Researcher: The target is chaperone modulatory protein CbpM from Alphaproteobacteria: MMLETDVLAQIQGMTRTRLRICIEQEWVRPARSDRGHAFDALDVARLRLIAELTEDLQVNDDAVPIILSLVDQVHGLKRRLRLLDEAVAEQDETVRARIAEHLQTRESS

The starting nanobody, numbered sequentially along its chain, is: QLQLVESGGGLVQAGGSMRLSCAASRNEDLFSMGWHRQAPGKQRELVAKIILRYPYYADSVKGRFTISRDNTKNTVYLQMNSLKVEDTAVYYCAALDLEHLDYYWGQGTQVTVSS

Folding the sequences together gives this model.
Amino acid sequence: MMLETDVLAQIQGMTRTRLRICIEQEWVRPARSDRGHAFDALDVARLRLIAELTEDLQVNDDAVPIILSLVDQVHGLKRRLRLLDEAVAEQDETVRARIAEHLQTRESS
Amino acid sequence: QLQLVESGGGLVQAGGSMRLSCAASRNEDLFSMGWHRQAPGKQRELVAKIILRYPYYADSVKGRFTISRDNTKNTVYLQMNSLKVEDTAVYYCAALDLEHLDYYWGQGTQVTVSS
Repeated sequence: MMLETDVLAQIQGMTRTRLRICIEQEWVRPARSDRGHAFDALDVARLRLIAELTEDLQVNDDAVPIILSLVDQVHGLKRRLRLLDEAVAEQDETVRARIAEHLQTRESS
Repeated sequence: QLQLVESGGGLVQAGGSMRLSCAASRNEDLFSMGWHRQAPGKQRELVAKIILRYPYYADSVKGRFTISRDNTKNTVYLQMNSLKVEDTAVYYCAALDLEHLDYYWGQGTQVTVSS
């Protein structure tokens, strides 16, 4: 877990004002602690993405929540696909082969 | 778990050249890859990064260093020319993976520039 001062030191281009906007707009949701906001590895990765979007790629602030929402939806979908893939992997070989054949046929269409 | 594997560091004379490489352990599309460095007693600083296909450089290395990315191998390279003693540091590879929303660091490779 990193405190606000650690985040500002590690993420170039991130200002105190920008970080507080990220928290206020709920672009990141850090934990609360006795020493203020605490950021885990996922929070920090999200802040690095925001910094790269706004500071490097010049994406305006109005687009940031749209992009973050799409990233979250993609992540959610990939997690669900991973769970489905795990469930398929638990089936016997006949079922798995039929699923694989079905998918191959659809991709060729 | 994604791992970043650096190579290419070592000892070089001032004015010389060196090329660093960093390969991702899986064939994934990374949003950005880049290099940071940390000299003894100093904070880690960005050297160069490539976001998608757009390179960005610290002012101290512009014109001397070139970052490039092999889009088929998830590998990033740092070509370092006209090296100075001030470039001596441990160089760390870093990458942002949007697929898992994770940020990864390599183990670091020592670059030593002797006068």

Modeller: All structures and changes in binding here are predictions, not measurements.

Researcher: Is the candidate with Y56F, L98D and Y103N an improvement over our template, the starting nanobody?

Modeller: No, it's a predicted step backward. In the template, Y56 in CDR2 rests against target D56 and hydrogen-bonds to its backbone, while L98 and Y103 in CDR3 meet target L49 and R48, respectively. The candidate has no reliable placement. Putting a charge beside target L49 may be costly, but no replacement is isolated.

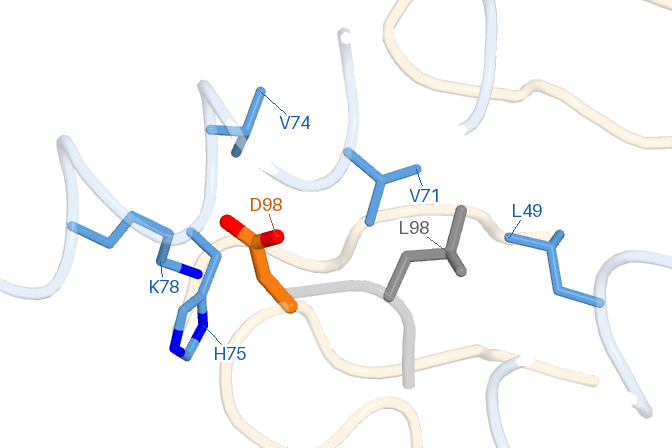
L98D near target L49, V71, H75 and K78, with the old side chain gray, the new one orange and target residues blue. These views use one predicted model apiece and draw its polar contacts as dashes; the discussion ignores those that don't recur across predictions.

Researcher: What is the expected outcome of E99D?

Modeller: Likely improved, so it becomes the template. The shorter acid keeps the salt bridge to target K78 and adds a backbone hydrogen bond with target H75. That histidine also gains a backbone hydrogen bond with binder L98 and contact with binder L101, suggesting that CDR3 settles closer.

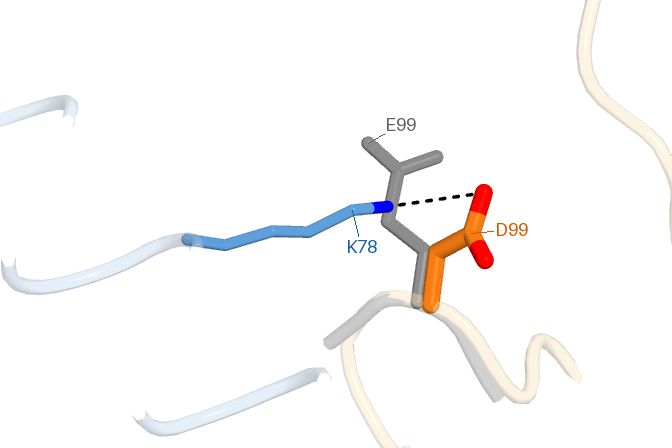
E99D beside target K78.

Researcher: Do Y56F and Y103H compromise binding?

Modeller: Yes, severely in the prediction, and no convincing pose emerges. Both positions keep a ring, but lose the tyrosines that lie against target D56 and R48. Their separate effects are unknown.

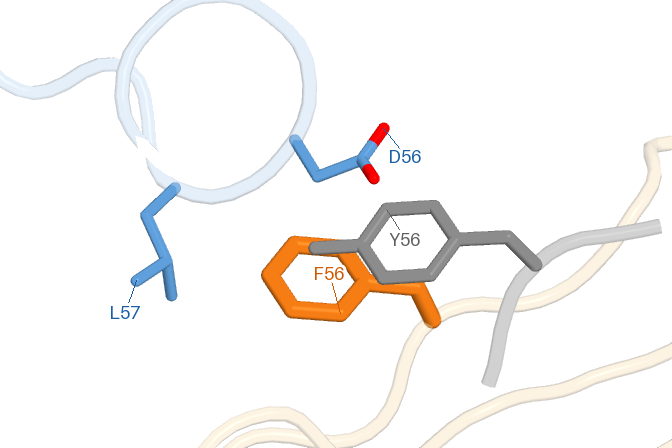
Y56F beside target D56 and L57.

Researcher: Is K49Y with H100N an improvement?

Modeller: No, it's modelled as a large step backward, with uncertain placement. Binder K49 forms salt bridges with target E52 and D56, which neutral tyrosine cannot do. Binder H100 only grazes target H75, so losing the lysine is the likelier cause.

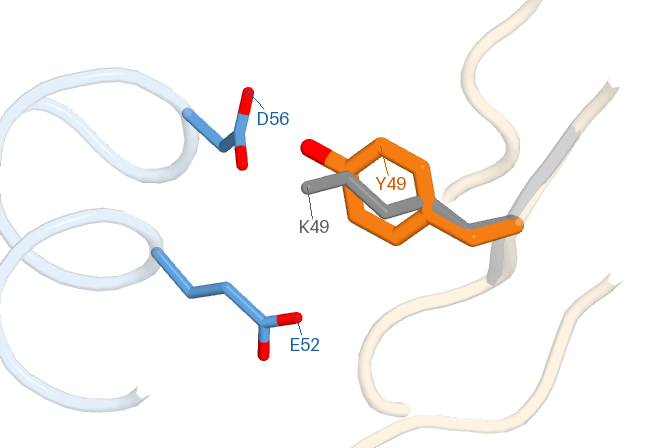
K49Y overlaid on the template's pose, with target E52 and D56.

Researcher: What should we expect from Y103E alone?

Modeller: Likely much weaker binding. Tyrosine lies against target R48, and although glutamate could in principle pair with arginine, no dependable pose results. An opposite charge alone seems unable to replace that packing.

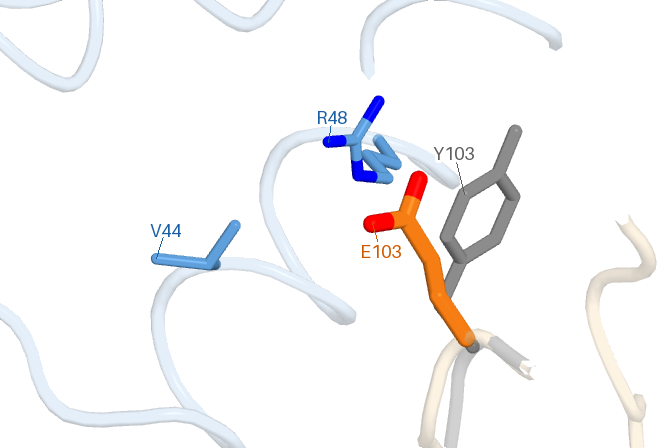
Y103E overlaid on the template's pose, with target V44 and R48.

Researcher: Do I51V, H100D and Y103L compromise binding?

Modeller: Yes, predicted binding falls sharply. Binder I51 fits against target E52, D56 and L57, H100 brushes target H75, and Y103 covers target R48. Without a trustworthy new pose the cause is unclear, though Y103E casts suspicion on losing the tyrosine.

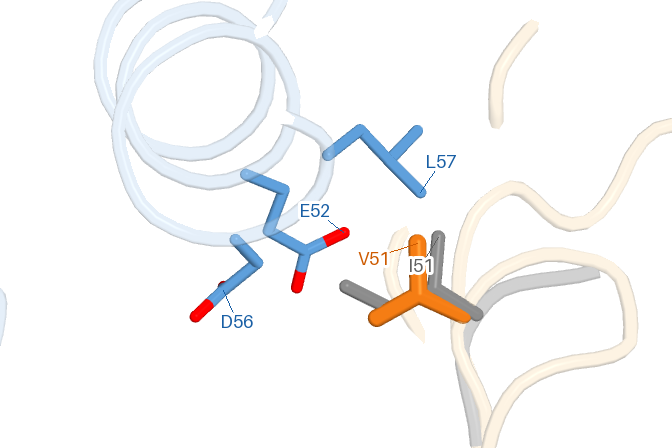
I51V overlaid on the template's pose, with target E52, D56 and L57.

Researcher: Does L96M improve on the template?

Modeller: No, it's a large predicted setback, leaving the pose unresolved. Binder L96 sits against target L49. Methionine is also hydrophobic, but longer and more flexible, so leucine's branched shape probably matters.

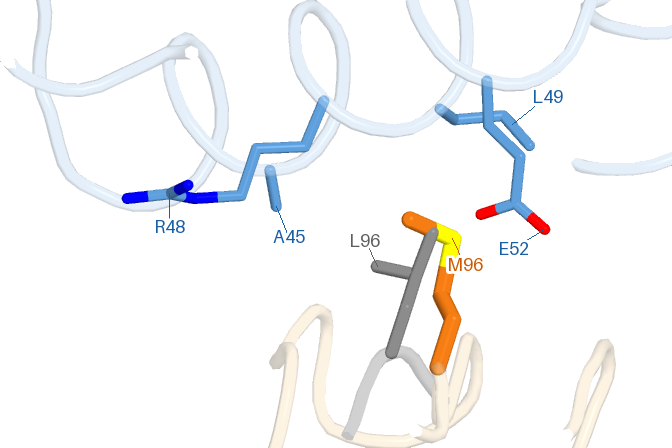
L96M among target A45, R48, L49 and E52.

Researcher: What is the expected outcome of D102G with Y103D?

Modeller: Likely comparable, so the template stays. Binder position 102 still skims target A45. The new D103 touches target A45 and R48 and forms a salt bridge with the arginine. Aspartate may fit where glutamate doesn't, or removing the neighbouring acid may offset the loss of tyrosine.

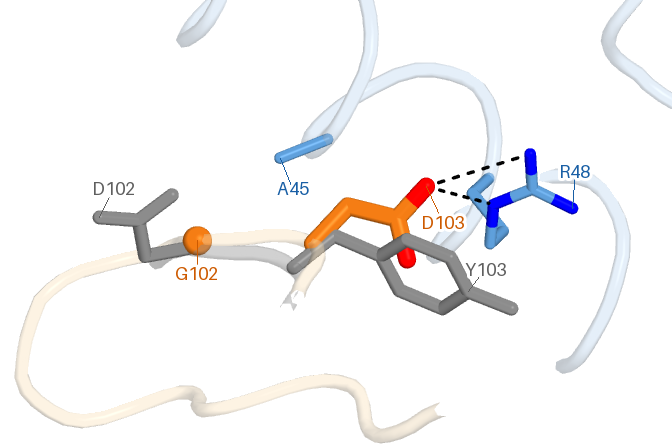
Y103D and D102G beside target A45 and R48.

Researcher: Do F31L, Y56K and Y103L compromise binding?

Modeller: Yes, heavily, according to the prediction. The aromatic residues meeting target L49, D56 and R48 all go, and the candidate cannot be placed with confidence. Lost packing surface is plausible, but can't be pinned on one position.

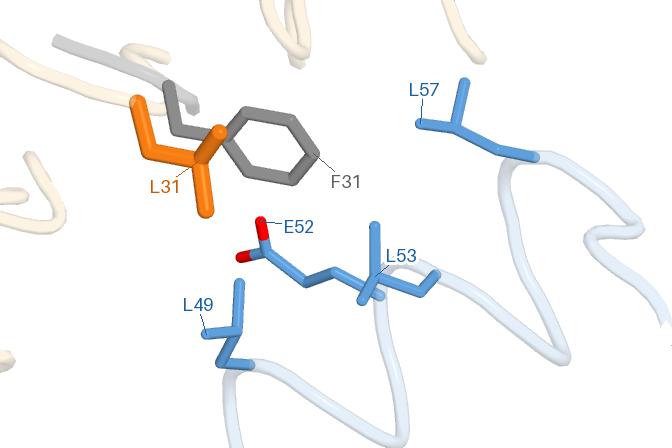
F31L near target L49, E52, L53 and L57.

Researcher: Is D102A an improvement?

Modeller: Yes, a predicted improvement, and it joins E99D in the template. Like aspartate, alanine hardly reaches target A45, so the contacts don't explain the gain.

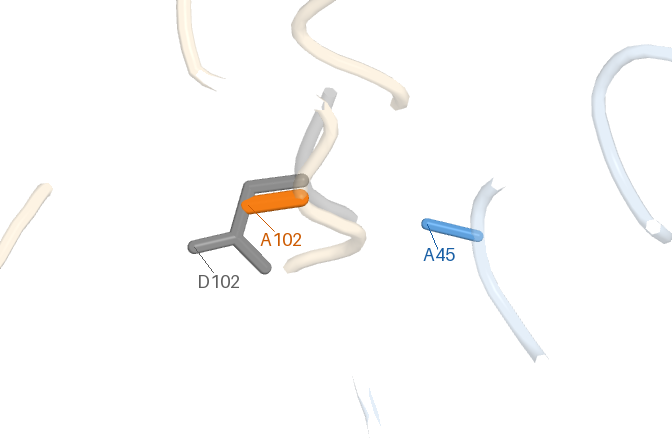
D102A beside target A45.

Researcher: How are Y56E, L96I and L101I expected to fare?

Modeller: Likely far worse, with no settled pose. Glutamate would bring like charge toward target D56. The isoleucines shift the branching where binder L96 meets target L49 and binder L101 nestles among target L42, A45, R46 and H75. Either repulsion or poor fit could contribute.

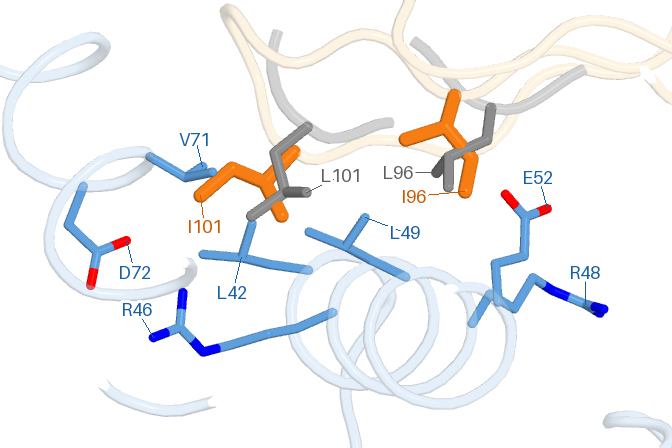
L101I and L96I near target L42, R46, L49 and V71.

Researcher: Does I51D with A102V compromise binding?

Modeller: Yes, the computed loss is large, and the placement is unreliable. Aspartate would put an acid where isoleucine lies against target E52, D56 and L57, inviting repulsion. The bulkier valine near target A45 may also matter.

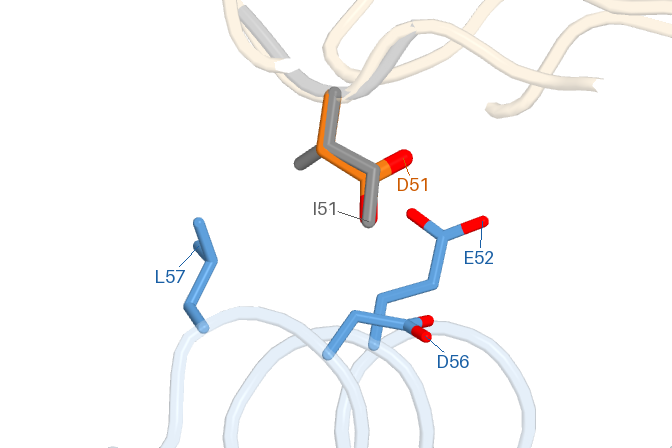
I51D overlaid on the template's pose, with target E52, D56 and L57.

Researcher: Is I51R with L101A an improvement?

Modeller: No, it's predicted to be far worse and lacks a credible pose. Arginine complements the target's acids but may be too large, while alanine removes most of the side chain that fills the space by target L42 and R46. Either could be responsible.

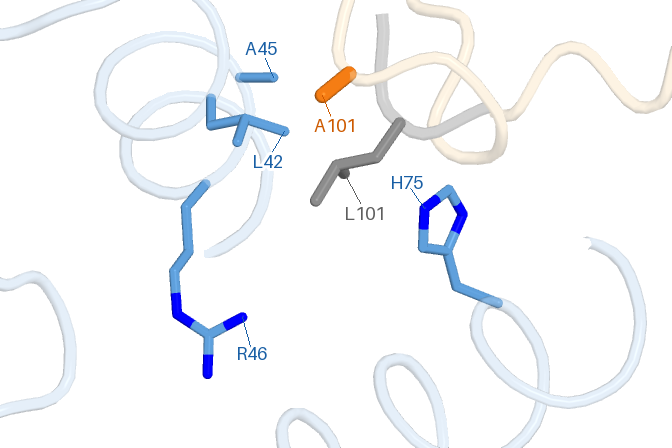
L101A among target L42, A45, R46 and H75.

Researcher: What is expected of I51N alone?

Modeller: Likely impaired. Asparagine keeps contact with target L57 but not E52 or D56. Binder K49 loses its salt bridge to target E52, and binder Y56 its packing and hydrogen bond with target D56. New contacts, from binder F31 to target E52 and binder L46 and Y56 to target Q12, don't compensate. A nonpolar residue here seems to support its neighbours.

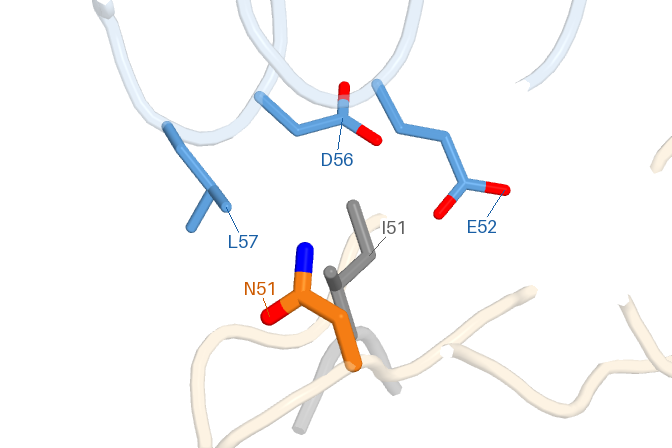
I51N beside target E52, D56 and L57.

Researcher: Does I51V with Y54K compromise binding?

Modeller: No, it's a predicted improvement, and both enter the template. Valine keeps isoleucine's partners. Binder Y54 only brushes target L57, and K54 lightly touches both that leucine and target D56. Binder F31 gains target L53 and L57, and binder L52 also reaches L57. Closer hydrophobic packing or favorable charge could explain the gain, but neither replacement is isolated.

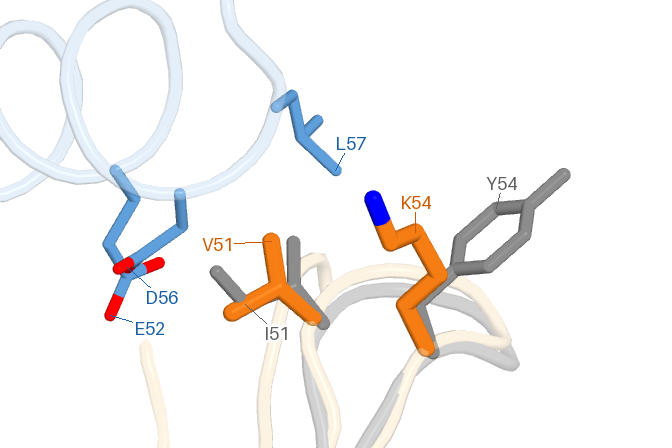
I51V and Y54K beside target E52, D56 and L57.

Researcher: Is the candidate with K54V, Y56K and H100D an improvement?

Modeller: Yes, modelled binding improves, and all three are kept. Binder V54 now rests against target L57. Binder K56 preserves the packing and backbone hydrogen bond with target D56 while bringing a complementary charge. Binder D100, like histidine, scarcely meets target H75. The credit can't be divided. Since I51V, H100D and Y56K all appear in improved candidates, their earlier setbacks may reflect the accompanying Y103L, though other residues differ too.

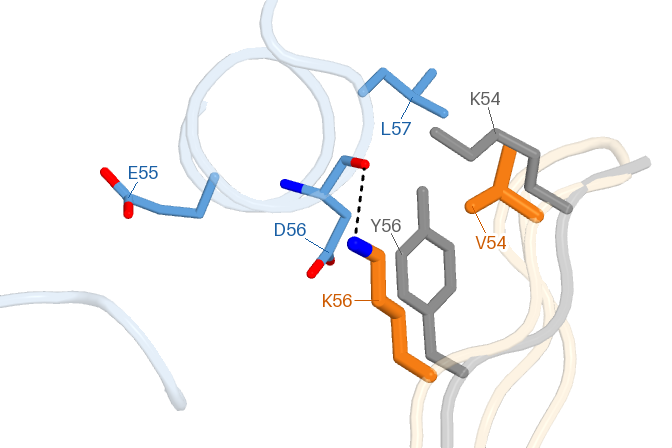
Y56K and K54V beside target E55, D56 and L57.

Researcher: Which design is best overall?

Modeller: The one carrying I51V, Y54V, Y56K, E99D, H100D and D102A: QLQLVESGGGLVQAGGSMRLSCAASRNEDLFSMGWHRQAPGKQRELVAKIVLRVPKYADSVKGRFTISRDNTKNTVYLQMNSLKVEDTAVYYCAALDLDDLAYYWGQGTQVTVSS

It is predicted to bind far better than the starting nanobody, with moderate confidence in its interface.

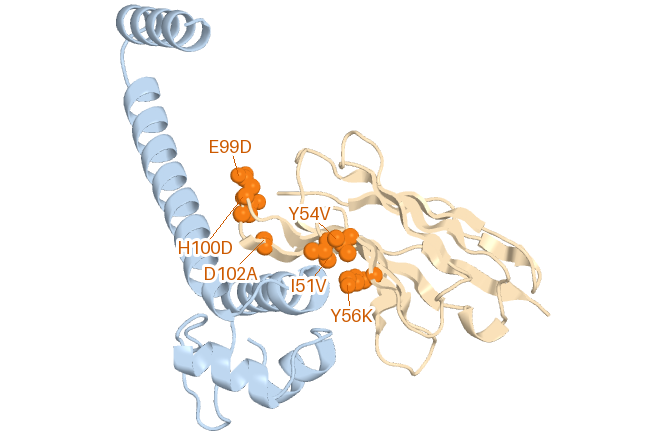
The whole final complex, with the target pale blue, the binder pale orange and side chains that differ from the start as orange spheres.

Researcher: What does this target want from a binder?

Modeller: The predictions favor well-fitted hydrophobic side chains along its helices: binder F31, L96 and L98 around target L49, binder V51, L52 and V54 against target L57, and binder L101 by target L42 and R46.

Around these, they favor complementary polar groups. Binder K49 pairs with target E52 and D56, supported by hydrogen bonds from binder S32 and K56. A short acid at binder 99 pairs with target K78 while the loop engages target H75. Alanine suits binder 102, and tyrosine at 103 is the best-supported partner for target R48, with aspartate comparable alongside D102G.

Single replacements argue against methionine at 96, asparagine at 51 and glutamate at 103. Less certainly, combined ones argue against charges at 51 or 98, losing K49 and reshaping L101.